How can an antibody accommodate both an acidic loop and neighbouring strands that mix hydrophobic and charged side chains? Charged groups are costly to bury without partners, whereas hydrophobic ones favor being covered. This is the problem posed by the target, an HMA domain-containing protein from Bacteroidota.

Target sequence: MDILVFKTSVTQAQQVSKVKTLLTSIPAVIKWNFDLDDPDNILRVIADQLSPRQVESVLQTAGFSCQELDD

Starting antibody Fv: VH: QVQLVQSGAEVKKPGASVKVSCKASGYTFKTHYIHWVRQAPGQGLEWMGRIKPSSGYTKYAPRLQDRVTMTRDTSTSTVYMELSSLRSEDTAVYYCARLPYARPLADYWGQGTTVTVSS VL: DVVMTQSPLSLPVTLGQPASISCKSSQSLLDINGNWNLNWFQQRPGQSPRRLIYEASNRLSGVPDRFSGSGSGTDFTLKISRVEAEDVGVYYCMQLLQGLGTFGQGTRLEIK

The predicted pose of the binder on its target:
């Protein structure tokens, strides 16, 4: 079970709703949250054996920047 | 073995400042917010603010924002809370805490630092 | 400022009996993720606080299942199904919407 952390361009509630639908469709995703108070608009994803690249691709296809942050 | 180790007890006079340190170990320091919470004798918990060590980004309780400053030193994995213009009602135990959202991570609290403000 | 109001402030309980603590907020605790931003903390005598519950109803690791949280909107409850001696302490609700935290006043749980 891994915690994946991303900087994103998501800034508004309706954008969170759009991404929620996409993340919910990924079977390996256990839980997620956005922290839009953080200046990097943080997305955290808790997952089982999920590549960070898949999360990045899902958001990018939806029109948002998404970049995994280093530990 | 995540640990938050705080600096020792302080005795201060009204009008002075105090700076409490919180040294983190056993996890990736930069990526987790550190919160500061204080508790006056016989009283409840009061949230003071939080800092993100990677950016230095802070948010402070409105009641304290004119007097509190939180900083970090990423080279020593240490955060600091400074409270200025001390008054007797600032006498309290000051805690630092890491309060993550996700399983399997648990919360971690420093041991507390007693600050006594007396004339 | 989000105001958190707990009741009762003092809660004497007989060992083995249930306990219930109420927390009311001055505004909705629904966060941007669709979750309730409501936490419950326990502070045993002489110890640092410990979080029991996050997002209104989720227990943290190592928290016994006799603790449960519920509620929505502005009204939240912590329940202990069977109070044990180790449960003595002060319980706080806490919210952290938009990165700004506030605690309730605390509820002192004692064995009578």
């Amino acid at each position: 079970m891994d915690i994946l952390v991303f900087k994103t361009s998501v800034t508004q509630a309706q954008q969170v709703s759009k991404v929620k639908t996409l993340l919910t469709s990924i079977p390996a995703v256990i839980k997620w949250n956005f922290d839009l108070d953080d200046p990097d608009n943080i997305l955290r994803v808790i997952a089982d054996q999920l590549s960070p690249r898949q999360v990045e691709s899902v958001l990018q296809t939806a029109g948002f920047s998404c970049q995994e942050l280093d530990d | 073995q995540v640990q938050l180790v705080q600096s020792g007890a302080e005795v201060k006079k009204p009008g002075a400042s105090v700076k409490v340190s919180c040294k983190a170990s056993g996890y990736t320091f930069k990526t987790h917010y550190i919160h500061w919470v204080r508790q006056a004798p016989g009283q409840g918990l009061e949230w003071m603010g939080r800092i993100k060590p990677s950016s230095g980004y802070t948010k402070y309780a409105p009641r304290l924002q004119d007097r509190v400053t939180m900083t970090r030193d990423t080279s020593t994995s240490t955060v600091y809370m400074e409270l200025s213009s001390l008054r007797s009602e600032d006498t309290a135990v000051y805690y630092c805490a890491r309060l993550p959202y996700a399983r399997p991570l648990a919360d971690y609290w420093g041991q507390g630092t007693t600050v006594t403000v007396s004339s | 400022d989000v105001v958190m109001t707990q009741s009762p402030l003092s809660l004497p309980v007989t060992l083995g009996q249930p306990a219930s603590i109420s927390c009311k907020s001055s505004q909705s605790l629904l966060d941007i993720n669709g979750n309730w931003n409501l936490n419950w903390f326990q502070q045993r005598p002489g110890q640092s606080p410990r979080r029991l519950i996050y997002e209104a109803s989720n227990r943290l690791s190592g928290v016994p299942d006799r603790f449960s949280g519920s509620g929505s909107g502005t009204d939240f409850t912590l329940k202990i199904s069977r109070v044990e001696a180790e449960d003595v302490g002060v319980y706080y609700c806490m919210q952290l919407l938009q990165g700004l935290g506030t605690f309730g006043q605390g509820t002192r749980l004692e064995i009578k």

All structures and binding effects here are computed, not measured. Numbering runs sequentially along each chain. Each mutant is made from, and compared with, the template, meaning the best design so far.

## Light-chain p.Gly99Thr

Gly99 in CDR-L3 grazes target Asp37. How does p.Gly99Thr rate as a change to binding?

Result: Harmful, the prediction suggests. Threonine packs against target Asp37, but its branched side chain may suit this loop less well than flexible glycine.

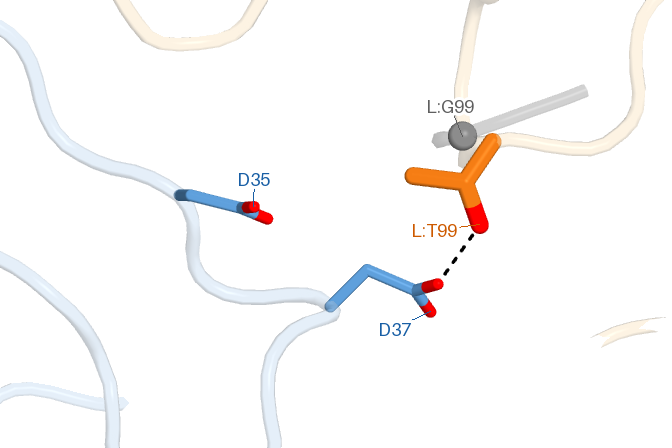
Light-chain p.Gly99Thr beside target Asp35 and Asp37, with the old side chain gray, the new one orange and target residues blue. The close-ups each come from a single predicted structure, whose polar contacts are dashed; the text counts only contacts that most of the models share.

## Light-chain p.Ile32Val

Ile32 in CDR-L1 rests against target Ala13. Relative to the template, is p.Ile32Val a tighter or a looser binder?

Result: Tighter, as modelled, and it becomes the template. Valine keeps target Ala13 and adds Leu36, so the shorter hydrophobic side chain may fit more snugly. Heavy-chain Tyr57 also gains a hydrogen bond to target Asp37.

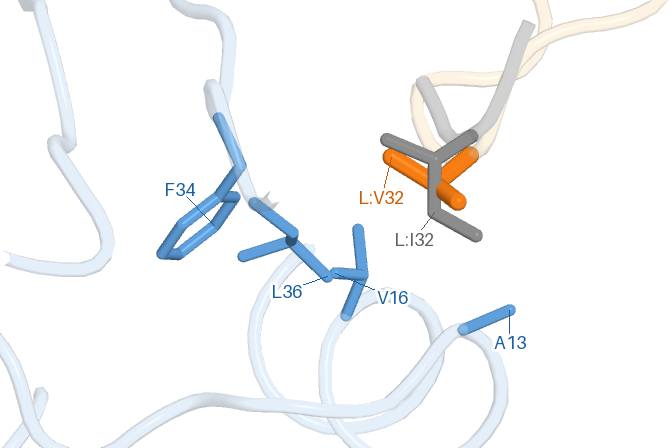
Light-chain p.Ile32Val with target Ala13, Val16, Phe34 and Leu36.

## Light-chain p.Asn33Ser

Asn33 in CDR-L1 contacts target Trp32, Asn33 and Phe34, hydrogen-bonding to the Phe34 backbone. Does p.Asn33Ser reduce binding?

Result: No, predicted binding holds, and the template stays. Serine loses packing against target Phe34 but keeps the backbone bond, which may matter more.

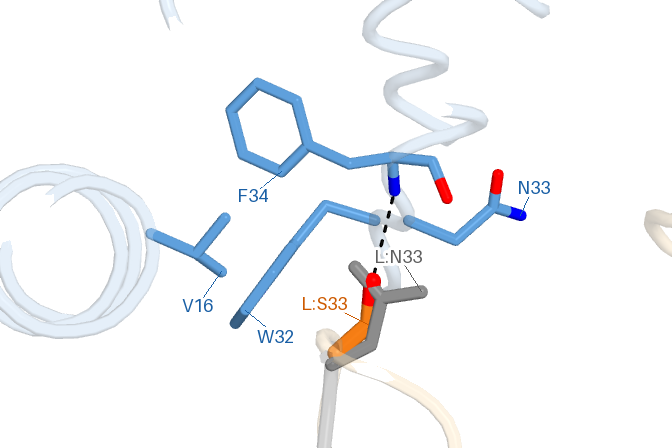
Light-chain p.Asn33Ser with target Trp32, Asn33 and Phe34.

## Light-chain p.Gln98Thr

Gln98 in CDR-L3 hardly reaches target Asp37. How does p.Gln98Thr rate?

Result: Neutral, by prediction, so it is not kept. Threonine is equally peripheral. Elsewhere, heavy-chain contacts with target Asp37 are lost, including a salt bridge, perhaps offset by heavy-chain Tyr33 packing against target Asp38.

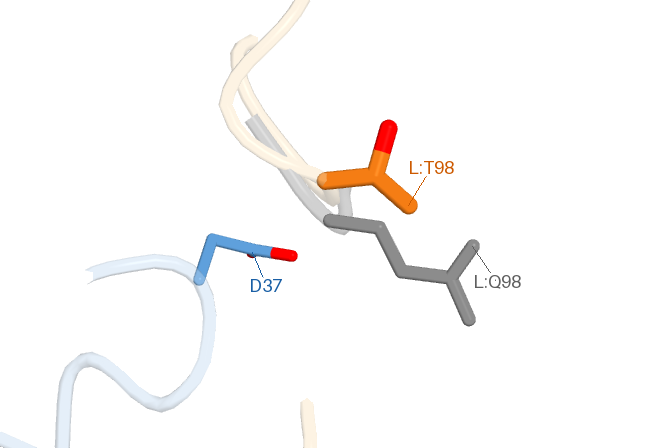
Light-chain p.Gln98Thr with target Asp37.

## Heavy-chain p.Tyr57Ile

Tyr57 in CDR-H2 hydrogen-bonds to target Asp37 and lies against Pro39. Is p.Tyr57Ile tighter or looser than the template?

Result: Looser, in the model. Isoleucine keeps only the proline contact, and heavy-chain Arg50 loses its salt bridges to target Asp35 and Asp37. New backbone hydrogen bonds from light-chain Gln98 and Gly99 to target Asp37 apparently cannot repay the combined losses.

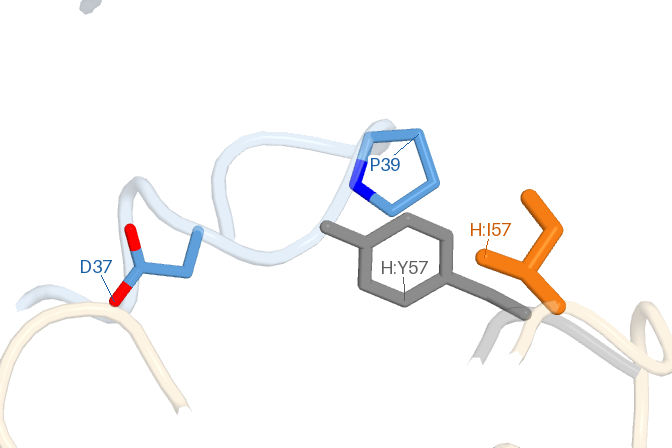
Heavy-chain p.Tyr57Ile with target Asp37 and Pro39.

## Heavy-chain p.Tyr101Phe

Tyr101 in CDR-H3 touches target Asn33. Does p.Tyr101Phe reduce binding?

Result: No, it increases predicted binding and joins the template. Phenylalanine contacts target Ile3, Lys31, Trp32, Asn33, Arg44 and Ile46. Without a hydroxyl needing water or a partner, the ring can probably settle more fully against the strands.

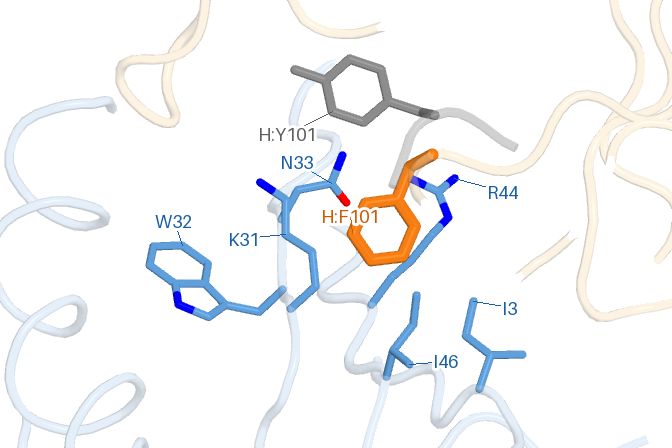
Heavy-chain p.Tyr101Phe, the old binder overlaid on the new pose, with target Ile3, Asn33, Arg44 and Ile46.

## Heavy-chain p.Phe101Met

Phe101 now covers that strand patch, including target Ile3 and Ile46. How does p.Phe101Met rate?

Result: Harmful to expected binding. Methionine reaches much the same surface, trading target Ile3 for Val45, while heavy-chain Pro104 loses target Ile46. A flexible side chain seems a poor replacement for a flat, rigid ring.

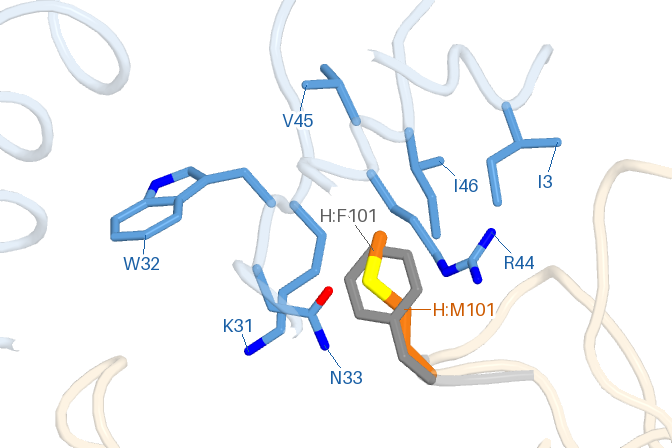
Heavy-chain p.Phe101Met with target Ile3, Arg44, Val45 and Ile46.

## Heavy-chain p.Lys30Arg

Lys30 in CDR-H1 lies against target Asp71 and hydrogen-bonds to its backbone. Is p.Lys30Arg tighter or looser?

Result: Neither; computed affinity roughly matches the template, which keeps lysine. Arginine forms a salt bridge with target Asp71, bonds to the Leu69 backbone and touches Asp70. Contacts with this possibly mobile tail may be worth little.

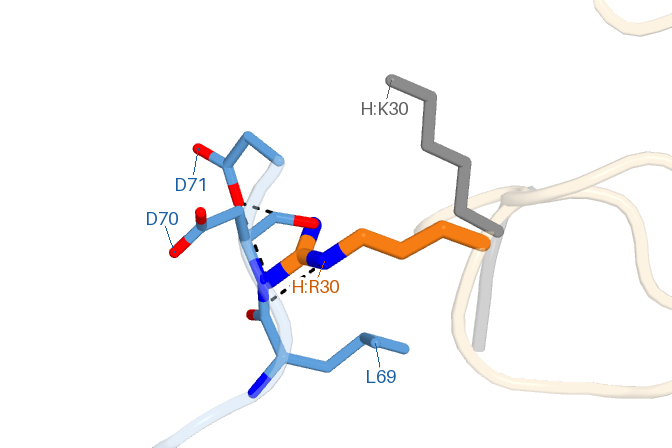
Heavy-chain p.Lys30Arg with target Leu69, Asp70 and Asp71.

## Heavy-chain p.Leu105Tyr

Leu105 in CDR-H3 meets target Ile3 and Ile46. Does p.Leu105Tyr reduce binding?

Result: No, modelled binding holds, and leucine stays. Tyrosine preserves both contacts and adds a hydrogen bond to the target Met1 backbone, which may merely replace one to water.

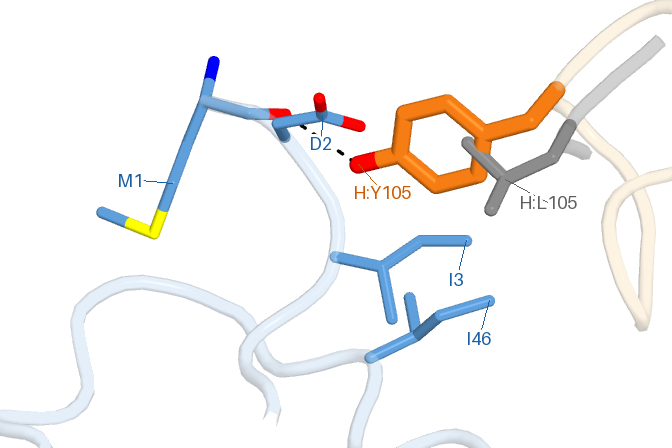
Heavy-chain p.Leu105Tyr with target Met1, Ile3 and Ile46.

## Heavy-chain p.Leu105Glu

With Leu105 still against target Ile3 and Ile46, how does p.Leu105Glu rate?

Result: Neutral in the prediction, leaving the template unchanged. Glutamate retains only target Ile3. Tolerance of both a ring and a charge suggests a partly exposed position.

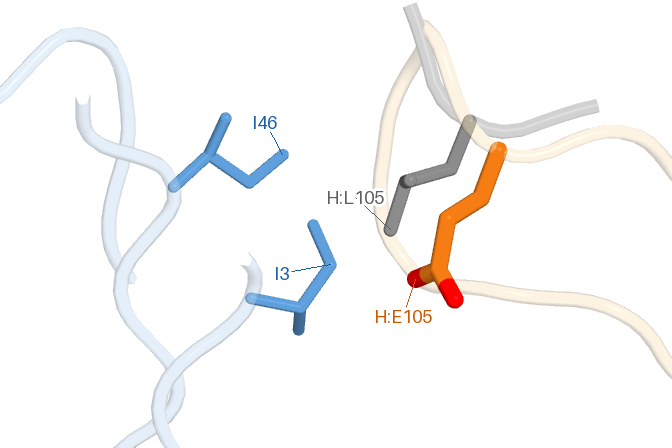
Heavy-chain p.Leu105Glu with target Ile3 and Ile46.

## Heavy-chain p.Thr31Lys

Thr31 in CDR-H1 only brushes target Ile3 and Val5. Is p.Thr31Lys tighter or looser than the template?

Result: Tighter, as computed, and the substitution is carried forward. Lysine packs against both, hydrogen-bonds to the target Ile3 backbone and pairs with target Asp2. Its reach probably helps, even though heavy-chain Arg50 now sits near the similarly charged target Arg44.

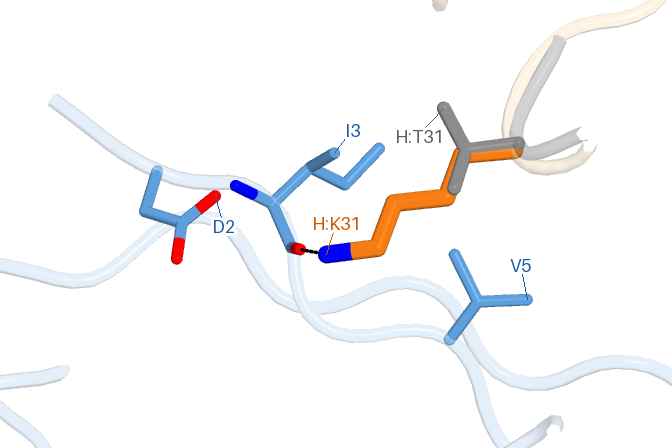
Heavy-chain p.Thr31Lys with target Asp2, Ile3 and Val5.

## Heavy-chain p.Pro104Thr

Pro104 in CDR-H3 nestles against target Met1 and Ile46. Does p.Pro104Thr reduce binding?

Result: Yes, predicted binding falls sharply. Threonine scarcely reaches either residue. Proline probably supplies both a hydrophobic surface and a backbone restraint that shapes the loop.

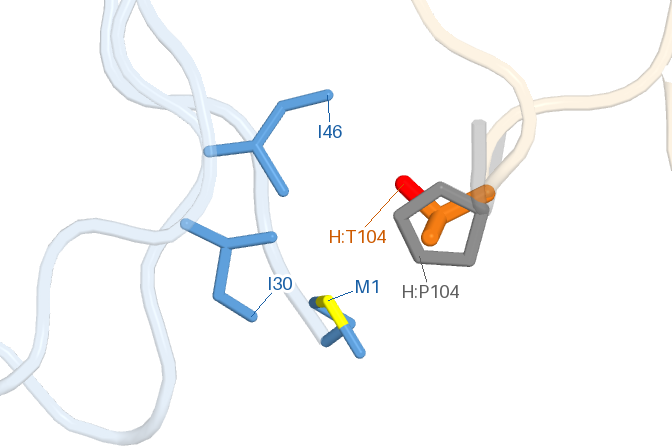
Heavy-chain p.Pro104Thr with target Met1, Ile30 and Ile46.

## Heavy-chain p.Tyr57Asp

Tyr57 still bonds to the target Asp37 backbone and touches Pro39. How does p.Tyr57Asp rate?

Result: Neutral, as modelled, so tyrosine stays. Like isoleucine, aspartate keeps only the proline contact, so lost hydrogen bonding alone seems not to explain the earlier mutant. Salt bridges to target Asp35 and Asp37 also disappear, perhaps balanced by relief of the repulsion between heavy-chain Arg50 and target Arg44.

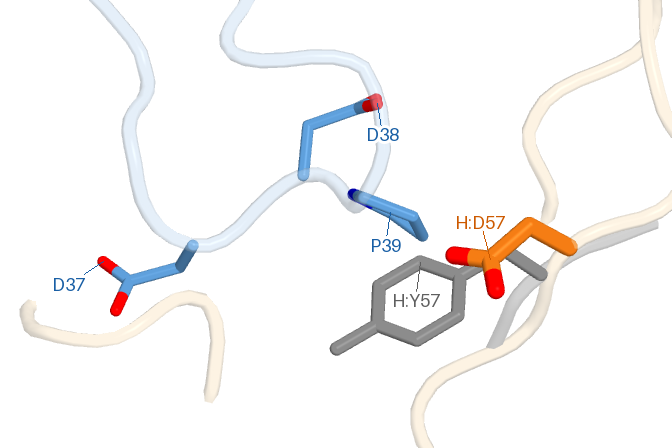
Heavy-chain p.Tyr57Asp with target Asp37, Asp38 and Pro39.

## Heavy-chain p.Phe101Ser

Phe101 lies across target Lys31, Trp32, Asn33, Arg44 and Ile46. Is p.Phe101Ser tighter or looser?

Result: Far looser, by prediction. Serine hydrogen-bonds to target Asn33 but gives up the ring's broad packing, which a small polar group apparently cannot replace.

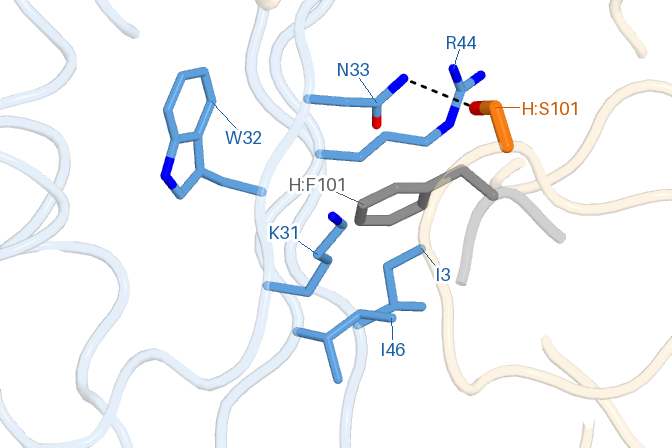
Heavy-chain p.Phe101Ser with target Lys31, Trp32, Asn33, Arg44 and Ile46.

## Light-chain p.Gln98Asn

Gln98 remains at the fringe of target Asp37. Does p.Gln98Asn reduce binding?

Result: No, computed binding holds, and glutamine stays. Asparagine, like threonine, makes little contact, suggesting that this side chain contributes little.

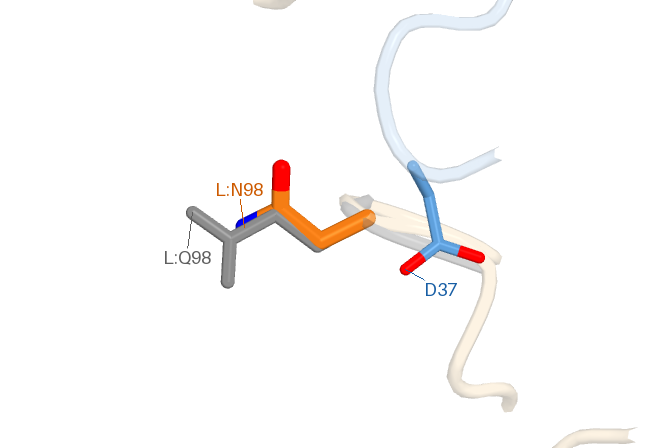
Light-chain p.Gln98Asn with target Asp37.

## Heavy-chain p.Lys31Leu

Heavy-chain Lys31 engages target Asp2, Ile3 and Val5. How does p.Lys31Leu rate?

Result: Neutral for expected affinity, and lysine remains. Leucine gives up the salt bridge and hydrogen bond but packs against target Val5 and Leu69. Hydrophobic contact can apparently stand in for charge pairing here.

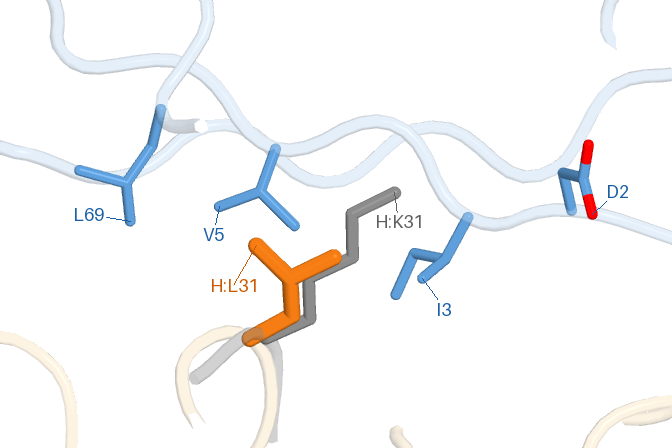
Heavy-chain p.Lys31Leu with target Asp2, Ile3, Val5 and Leu69.

## Heavy-chain p.Arg103Ile

Arg103 in CDR-H3 just skims target Ile46. Is p.Arg103Ile tighter or looser than the template?

Result: Neither; predicted affinity is similar, and arginine stays. Isoleucine packs against target Arg44 and Ile46, but heavy-chain Phe101 loses target Lys31, Trp32 and Asn33. The gains and losses may cancel.

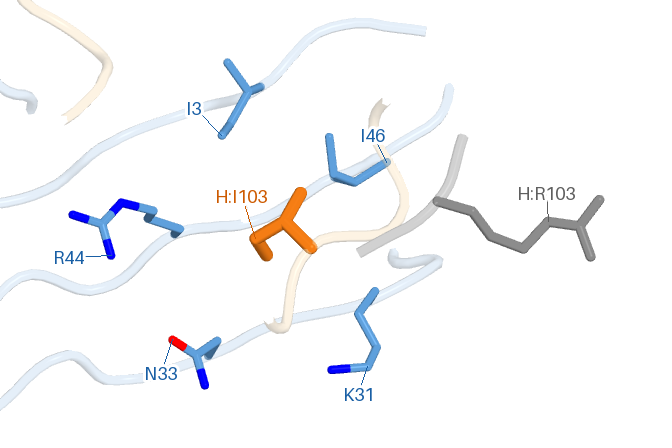
Heavy-chain p.Arg103Ile, the old binder overlaid on the new pose, with target Lys31, Asn33, Arg44 and Ile46.

## Which design ranks highest?

The best combines light-chain p.Ile32Val with heavy-chain p.Thr31Lys/p.Tyr101Phe and is predicted to bind far better than the start.

Its sequence: VH: QVQLVQSGAEVKKPGASVKVSCKASGYTFKKHYIHWVRQAPGQGLEWMGRIKPSSGYTKYAPRLQDRVTMTRDTSTSTVYMELSSLRSEDTAVYYCARLPFARPLADYWGQGTTVTVSS VL: DVVMTQSPLSLPVTLGQPASISCKSSQSLLDVNGNWNLNWFQQRPGQSPRRLIYEASNRLSGVPDRFSGSGSGTDFTLKISRVEAEDVGVYYCMQLLQGLGTFGQGTRLEIK

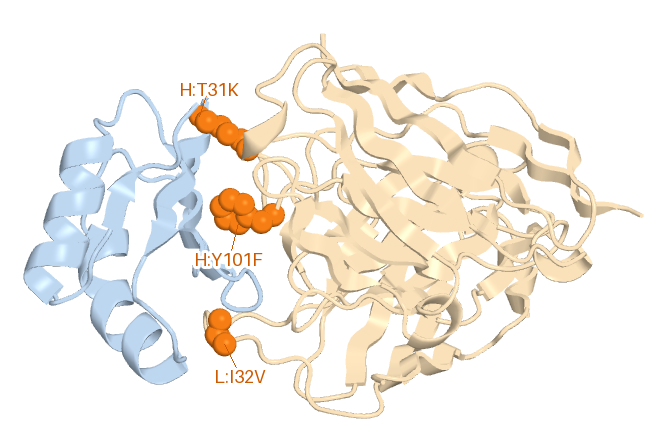
The final complex, with the target pale blue, the binder pale orange and side chains that differ from the start as orange spheres.

## What does this target want from a binder?

The predictions favor rigid, nonpolar packing against the target's strands, above all from heavy-chain Phe101 and Pro104. They prefer valine to isoleucine at light-chain 32, and a side chain longer than threonine, either lysine or leucine, at heavy-chain 31.

Heavy-chain Arg50, Lys52 and Lys59 meet the acidic loop with positive charges, although no mutant tests them directly. Heavy-chain 30, 103 and 105 and light-chain 33 and 98 tolerate the alternatives tried, and extra contacts there bring no clear predicted gain.

The predictions argue against tyrosine, methionine and especially serine at heavy-chain 101, against isoleucine at heavy-chain 57, and against threonine in place of light-chain Gly99 or heavy-chain Pro104.